Researcher: The target is a VapC family toxin from a Synechocystis type II toxin-antitoxin system.

Target sequence: MKLLFDTHIILWYLEGNTNLNRNLIPVIKNPQNKLHASMASLWEVSIKVGLGKLLLDRPFCELKENLKENDFKIIDITFSDTLCNESLPLHHRDPFDRILISQAISRSMTLVSQDSKFKQYPVKILEL

Starting nanobody, numbered sequentially along the chain: QVQLVESGGGLVQAGGSLKVSCAASGRGFSTYIIAWFRQAPGKEREFVSGIRGSGRTKYADSVKGRFTISRDNTKNTVSLQMDSLKPEDTAVYYCAAFPGFLKWRTTPESFYYWGQGTQVTVSS

Predicted complex (target, then binder):
């Protein structure tokens, strides 16, 4: 499956946080699954670090390589993604959540999230 | 995807030394925290020592000054040198891993990859 991970799932995975649904670990380990992280998630992390709302044990500049070493492909935002966002229903105000949903739709990916609000959108969500 | 295999367990006299090794295969070795846990009969699995890809280390208080963790990125191995061994060090020793980018973790629930374990027995 082509999987797009939301920002919280990525952070919980990278920190070993027990809030992460344990059933995601076999999914992440399965080499048949293609793991994706959005540049929008990296942007959100950079904002939280700069505001002091997220403390990293490693420098932020290492995050890109760390994700690649964990088999995550980082995807950029394209115009097609932004076009999808323009027509997206207004269930959220969070621009990071909205662009993640739009990328998953635009690129035919399954979204990985534990946030039930994403169920309101015409997006595939990974069932665990 | 990281796979872990322990080796080097055995029987040793109290006050002796033993080295256990963890061979890692697959991607991500250089960025993962690799740690040793141990489990004695009838006890919970407990943290012993961990090492980052950078070489930064952490030790449980019960082993500080006696155990030394090291890593060799060219061989993809992590080793635990155990000196001044005591009978209470008798356990199955497990190698474990997780990405560890944000925080150190010392609880078994935070580690995603586990070896099968190697027995260390310290006789009186």

Modeller: Every structure here, and every gain, loss or unchanged outcome, is a computational estimate rather than a measurement.

Researcher: What does R27Y do in the nanobody's CDR1?

Modeller: This candidate is predicted to bind more weakly. R27 forms a salt bridge with the target's D71, and a neutral tyrosine cannot supply that charge pairing. The mutant has no reliable pose, so the explanation is an inference from the parent sequence's contacts.

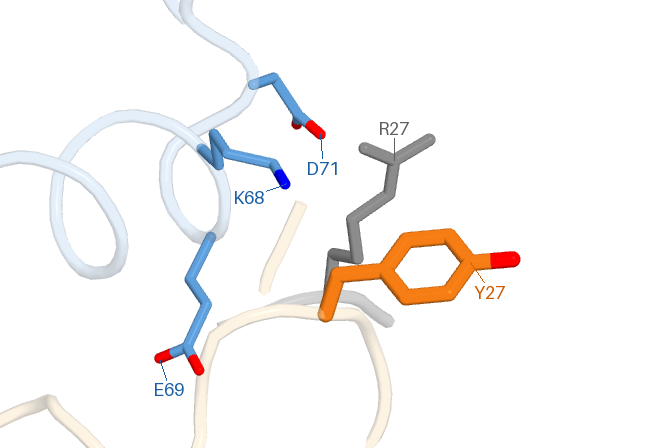
R27Y near target K68, E69 and D71, with the old side chain gray, the new one orange and target residues blue. These views use one predicted model apiece and draw its polar contacts as dashes; the discussion ignores those that don't recur across predictions.

Researcher: And G100V, in CDR3?

Modeller: It is expected to reduce affinity. G100 hydrogen-bonds backbone to backbone with target L14. Valine's placement is uncertain, but a branched side chain may crowd that close approach or restrict the loop's shape.

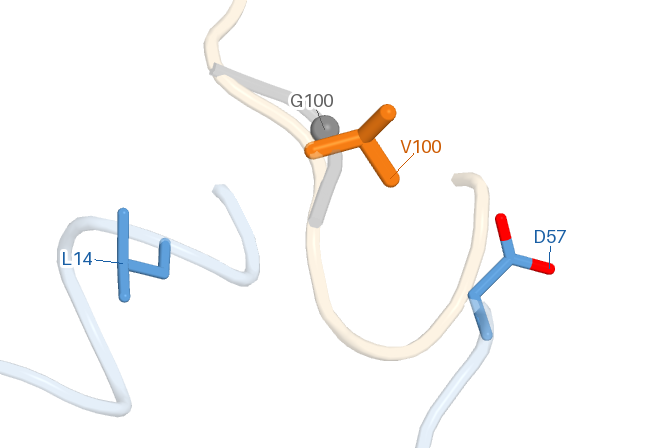
G100V with target L14 and D57.

Researcher: How about F101N, next door?

Modeller: The modelled interface deteriorates. F101 lies against target L56, R58, E62, L63 and N66, while its backbone hydrogen-bonds to L14 and R58. No dependable structure emerges, but a small polar amide probably cannot cover the leucines and side-chain stems as the ring does.

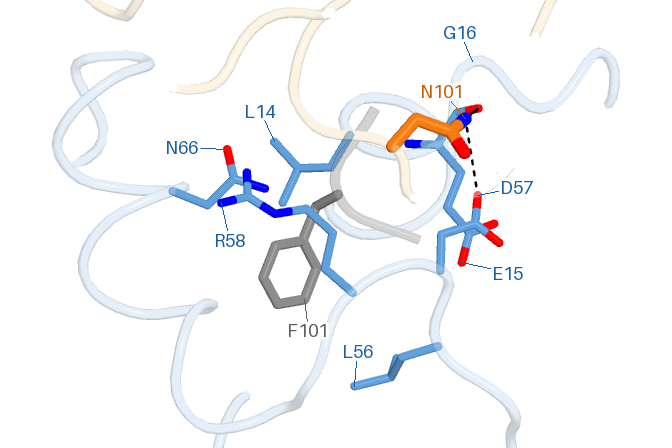
F101N with target L14, E15, G16, L56, D57, R58 and N66.

Researcher: What happens with Y112R, later in CDR3?

Modeller: Weaker binding is predicted, with no settled pose. Y112 rests on target Y13 and I25 and hydrogen-bonds to the backbone of W12 and Y13. Arginine can donate hydrogen bonds, but presumably lacks the shape to do both jobs here.

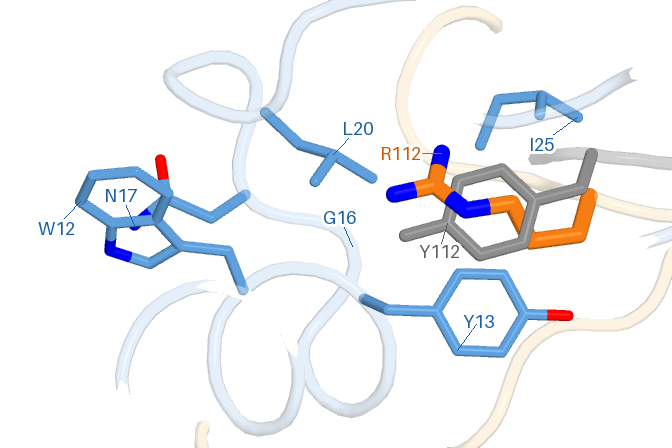
Y112R with target W12, Y13, G16, N17, L20 and I25.

Researcher: And the same swap at its neighbour, Y113R?

Modeller: That is expected to reduce affinity too. Y113 leans on target K29. Arginine's position is unresolved, but trading a ring for a positive charge beside a lysine is plausibly unfavorable.

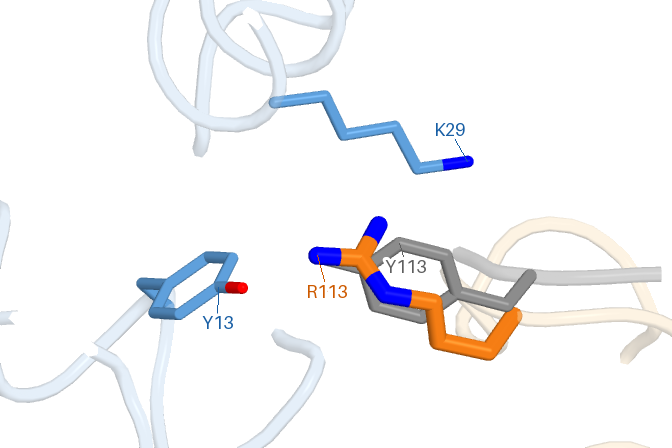
Y113R with target Y13 and K29.

Researcher: What about F101L?

Modeller: It is predicted to bind more weakly than the parent sequence. Leucine keeps the hydrophobic character but offers less surface to target L56 and L63. Although the pose is doubtful, this suggests that greasiness alone is not enough.

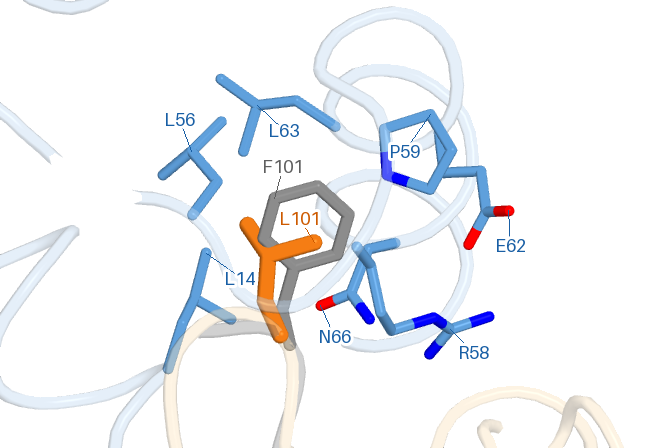
F101L with target L14, L56, R58, P59, E62, L63 and N66.

Researcher: Suppose F101L is paired with Y112P.

Modeller: The modelled interface deteriorates, and the complex is poorly defined. Both rings are gone, and proline has no hydroxyl to offer the backbone of target W12 and Y13. F101L is already unfavorable alone, so proline's share is unknown.

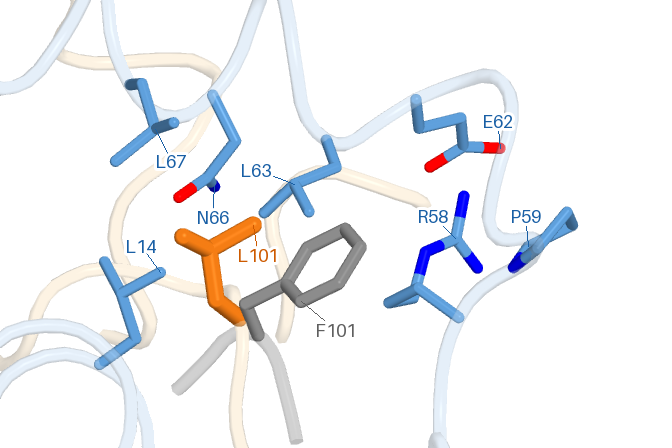
F101L, with the variant laid onto the earlier design's pose, near target L14, R58, P59, E62, L63, N66 and L67.

Researcher: How do T31S in CDR1 and P99K in CDR3 fare together?

Modeller: The pair is expected to reduce affinity. T31 only grazes target N66 and E69, whereas P99 nestles against Y13, L14 and N70. A flexible, charged lysine might suit that spot poorly, but there is no trustworthy pose and neither mutation is isolated.

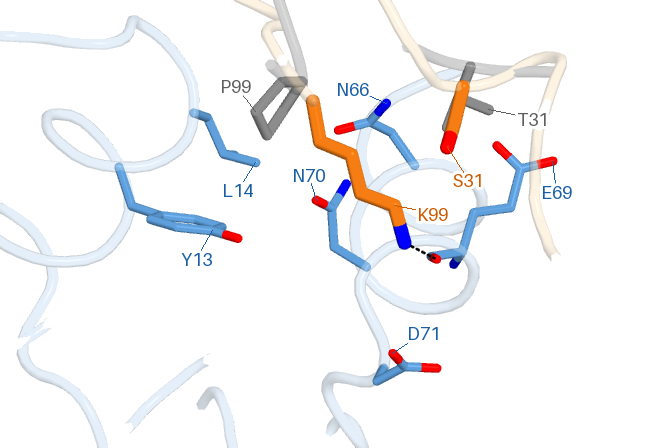
P99K and T31S with target Y13, L14, N66, E69, N70 and D71.

Researcher: What does Y112L give?

Modeller: Predicted binding is weaker, with an uncertain pose. Leucine could in principle touch target Y13 and I25, but its side chain cannot hydrogen-bond to the W12 and Y13 backbone. Taken with arginine, this suggests the site wants a ring and a polar tip together.

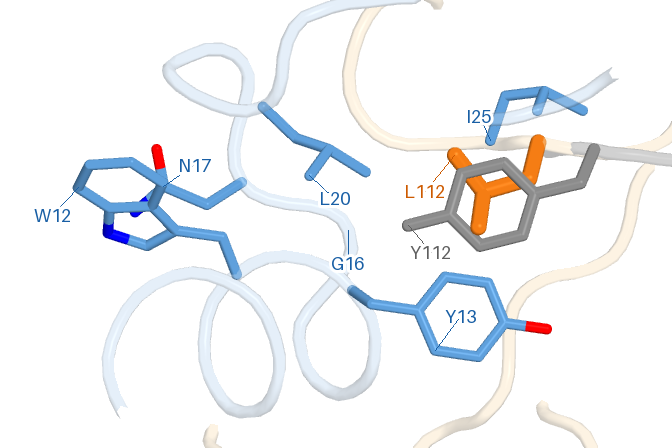
Y112L with target W12, Y13, G16, N17, L20 and I25.

Researcher: And L102F with Y112E, both in CDR3?

Modeller: This candidate is predicted to bind more weakly. L102 fits among target L11, E15 and L56, where phenylalanine may be too bulky, and glutamate puts a charge where Y112 meets Y13 and I25. With no reliable structure, either or both could be responsible.

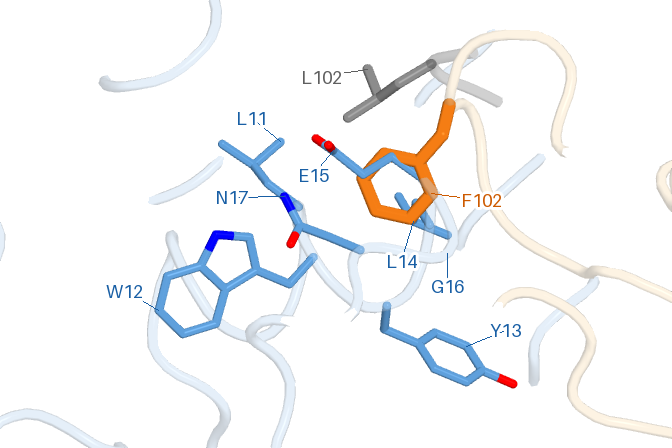
L102F, with the variant laid onto the earlier design's pose, near target L11, W12, Y13, L14, E15, G16 and N17.

Researcher: What about P99M by itself?

Modeller: The modelled interface deteriorates, leaving the binding mode unclear. Methionine is nonpolar, so added charge cannot be the explanation. Proline's compact ring may fit best against target Y13 and L14, or hold CDR3 in shape.

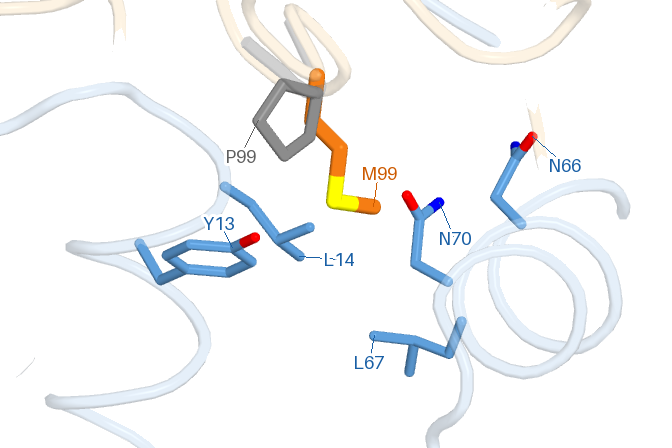
P99M with target Y13, L14, N66, L67 and N70.

Researcher: Then L102R with K103L?

Modeller: Together they are expected to reduce affinity. L102 contacts target L11, E15 and L56, while K103 only brushes E15 and D57. Moving the positive charge into leucine's largely nonpolar niche could be costly, though the pose is unreliable and the effects cannot be separated.

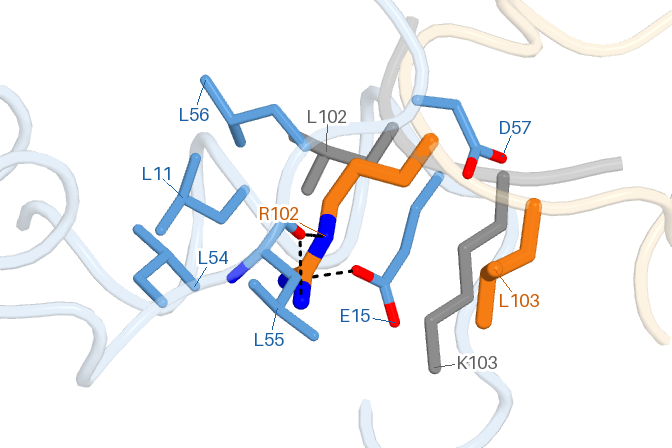
L102R and K103L with target L11, E15, L54, L55, L56 and D57.

Researcher: What does R52N do in CDR2?

Modeller: It is predicted to bind more tightly, and becomes the parent sequence. R52 forms a salt bridge with target D57 but also sits near the positive R58. Asparagine only skims D57, and the nanobody's L102 gains contact with target L14. Relief of the repulsion may outweigh the lost salt bridge.

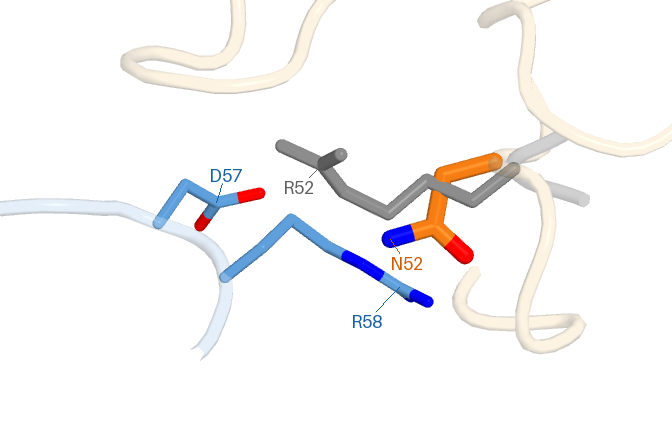
R52N with target D57 and R58.

Researcher: On that background, what about F101V?

Modeller: Binding is predicted to weaken, and no convincing pose appears. Valine is probably too short to span the target surface from L56 to N66. Like asparagine and leucine, it points to a need for phenylalanine's broad face.

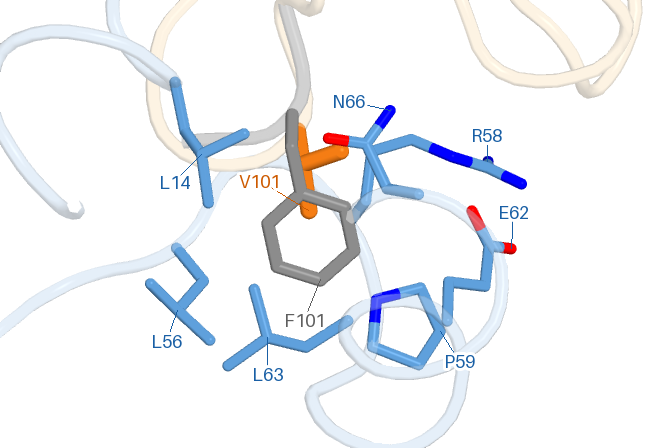
F101V with target L14, L56, R58, P59, E62, L63 and N66.

Researcher: And Y32F in CDR1?

Modeller: Predicted affinity is about the same, so the parent sequence stays. The ring still touches target N70 but loses its hydrogen bond there. Elsewhere, the nanobody's Q1 gains contacts with target I28 and K29, Y113 hydrogen-bonds to target Y13, and K103 leaves target E15. The hydroxyl seems dispensable, or these shifts compensate.

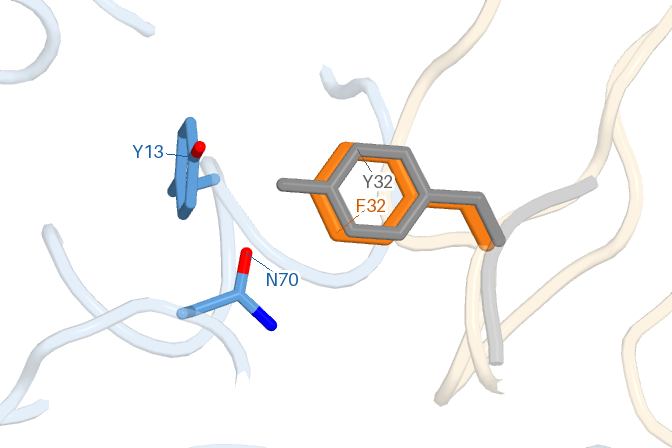
Y32F with target Y13 and N70.

Researcher: How about Y32N together with S110N in CDR3?

Modeller: This candidate is predicted to bind far more tightly, and both mutations are carried forward. N32 gives up the tyrosine's hydrogen bond and most of its contact with target N70. N110 keeps serine's hydrogen bond to the backbone of target G16 but loses the packing there.

Those local changes do not explain the gain. Elsewhere in CDR1, R27 settles against target D71, G28 makes a backbone hydrogen bond with E69, and T31 meets N66. In CDR3, F101 loses its backbone bond to target L14, and L102 loses its backbone bond to D57 and its contact with L56. The nanobody may be reseating with CDR1 closer in, but neither mutation can be credited alone.

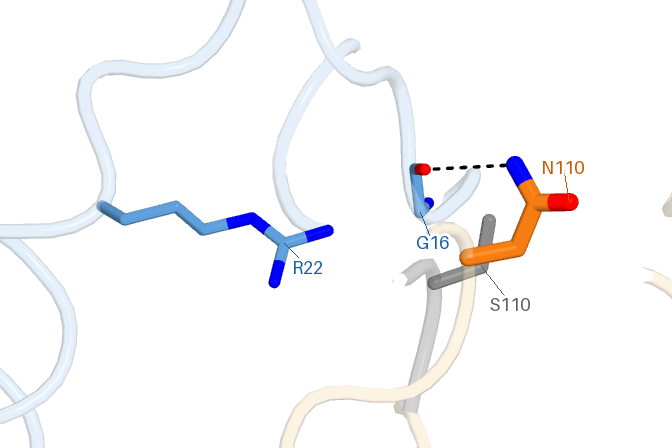
S110N with target G16 and R22.

Researcher: What does Y113W do?

Modeller: It is expected to enhance affinity, and is kept. In the current parent sequence, Y113 hydrogen-bonds to target Y13 and touches I25 and K29. Tryptophan gives up that bond and I25, lying against Y13 and K29 instead. The nanobody's E109 gains contact with target T18, while Y112 loses L20. A broader aromatic face plausibly suits the neighbouring ring and lysine stem, which also fits arginine's poor showing.

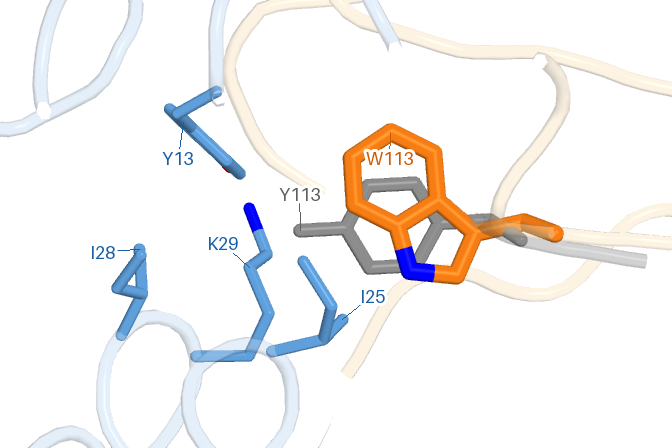
Y113W with target Y13, I25, I28 and K29.

Researcher: Which design is best overall?

Modeller: The one carrying Y32N, R52N, S110N and Y113W. It is predicted to bind far more tightly than the start, and its modelled interface is confident.

Final sequence: QVQLVESGGGLVQAGGSLKVSCAASGRGFSTNIIAWFRQAPGKEREFVSGINGSGRTKYADSVKGRFTISRDNTKNTVSLQMDSLKPEDTAVYYCAAFPGFLKWRTTPENFYWWGQGTQVTVSS

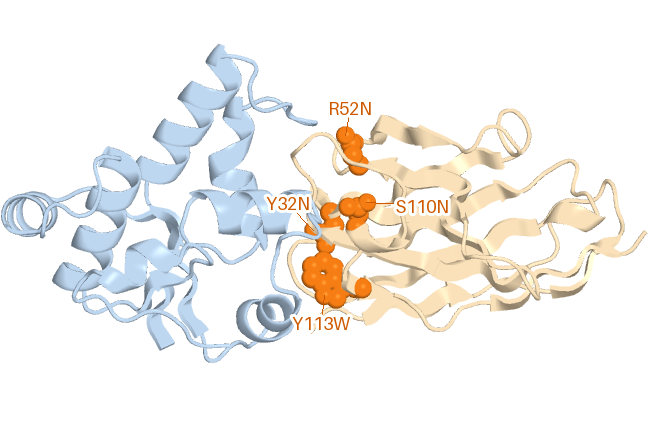
The whole final complex, with the target pale blue, the nanobody pale orange and side chains that differ from the start as orange spheres.

Researcher: So what does this target want from a binder?

Modeller: The predictions favor a CDR3 that covers the target's L11 to G16 stretch and the surface from L56 to N66. That means a compact proline at 99, glycine at 100 against L14, and phenylalanine at 101. Leucine at 102 fills a largely nonpolar niche, though it is only ever changed alongside another residue. Around target Y13, I25 and K29, they favor tyrosine at 112, for packing plus backbone hydrogen bonds, and a large aromatic at 113.

Beyond that core, they favor arginine at 27 for target D71 and a neutral asparagine at 52, which hydrogen-bonds to D57 in the final model. Asparagines at 32 and 110 are supported only as a pair. The changes to avoid are shrinking F101, replacing P99, G100 or Y112, removing the charge at 27, and putting arginine at 52 or 113, beside the target's positive R58 and K29.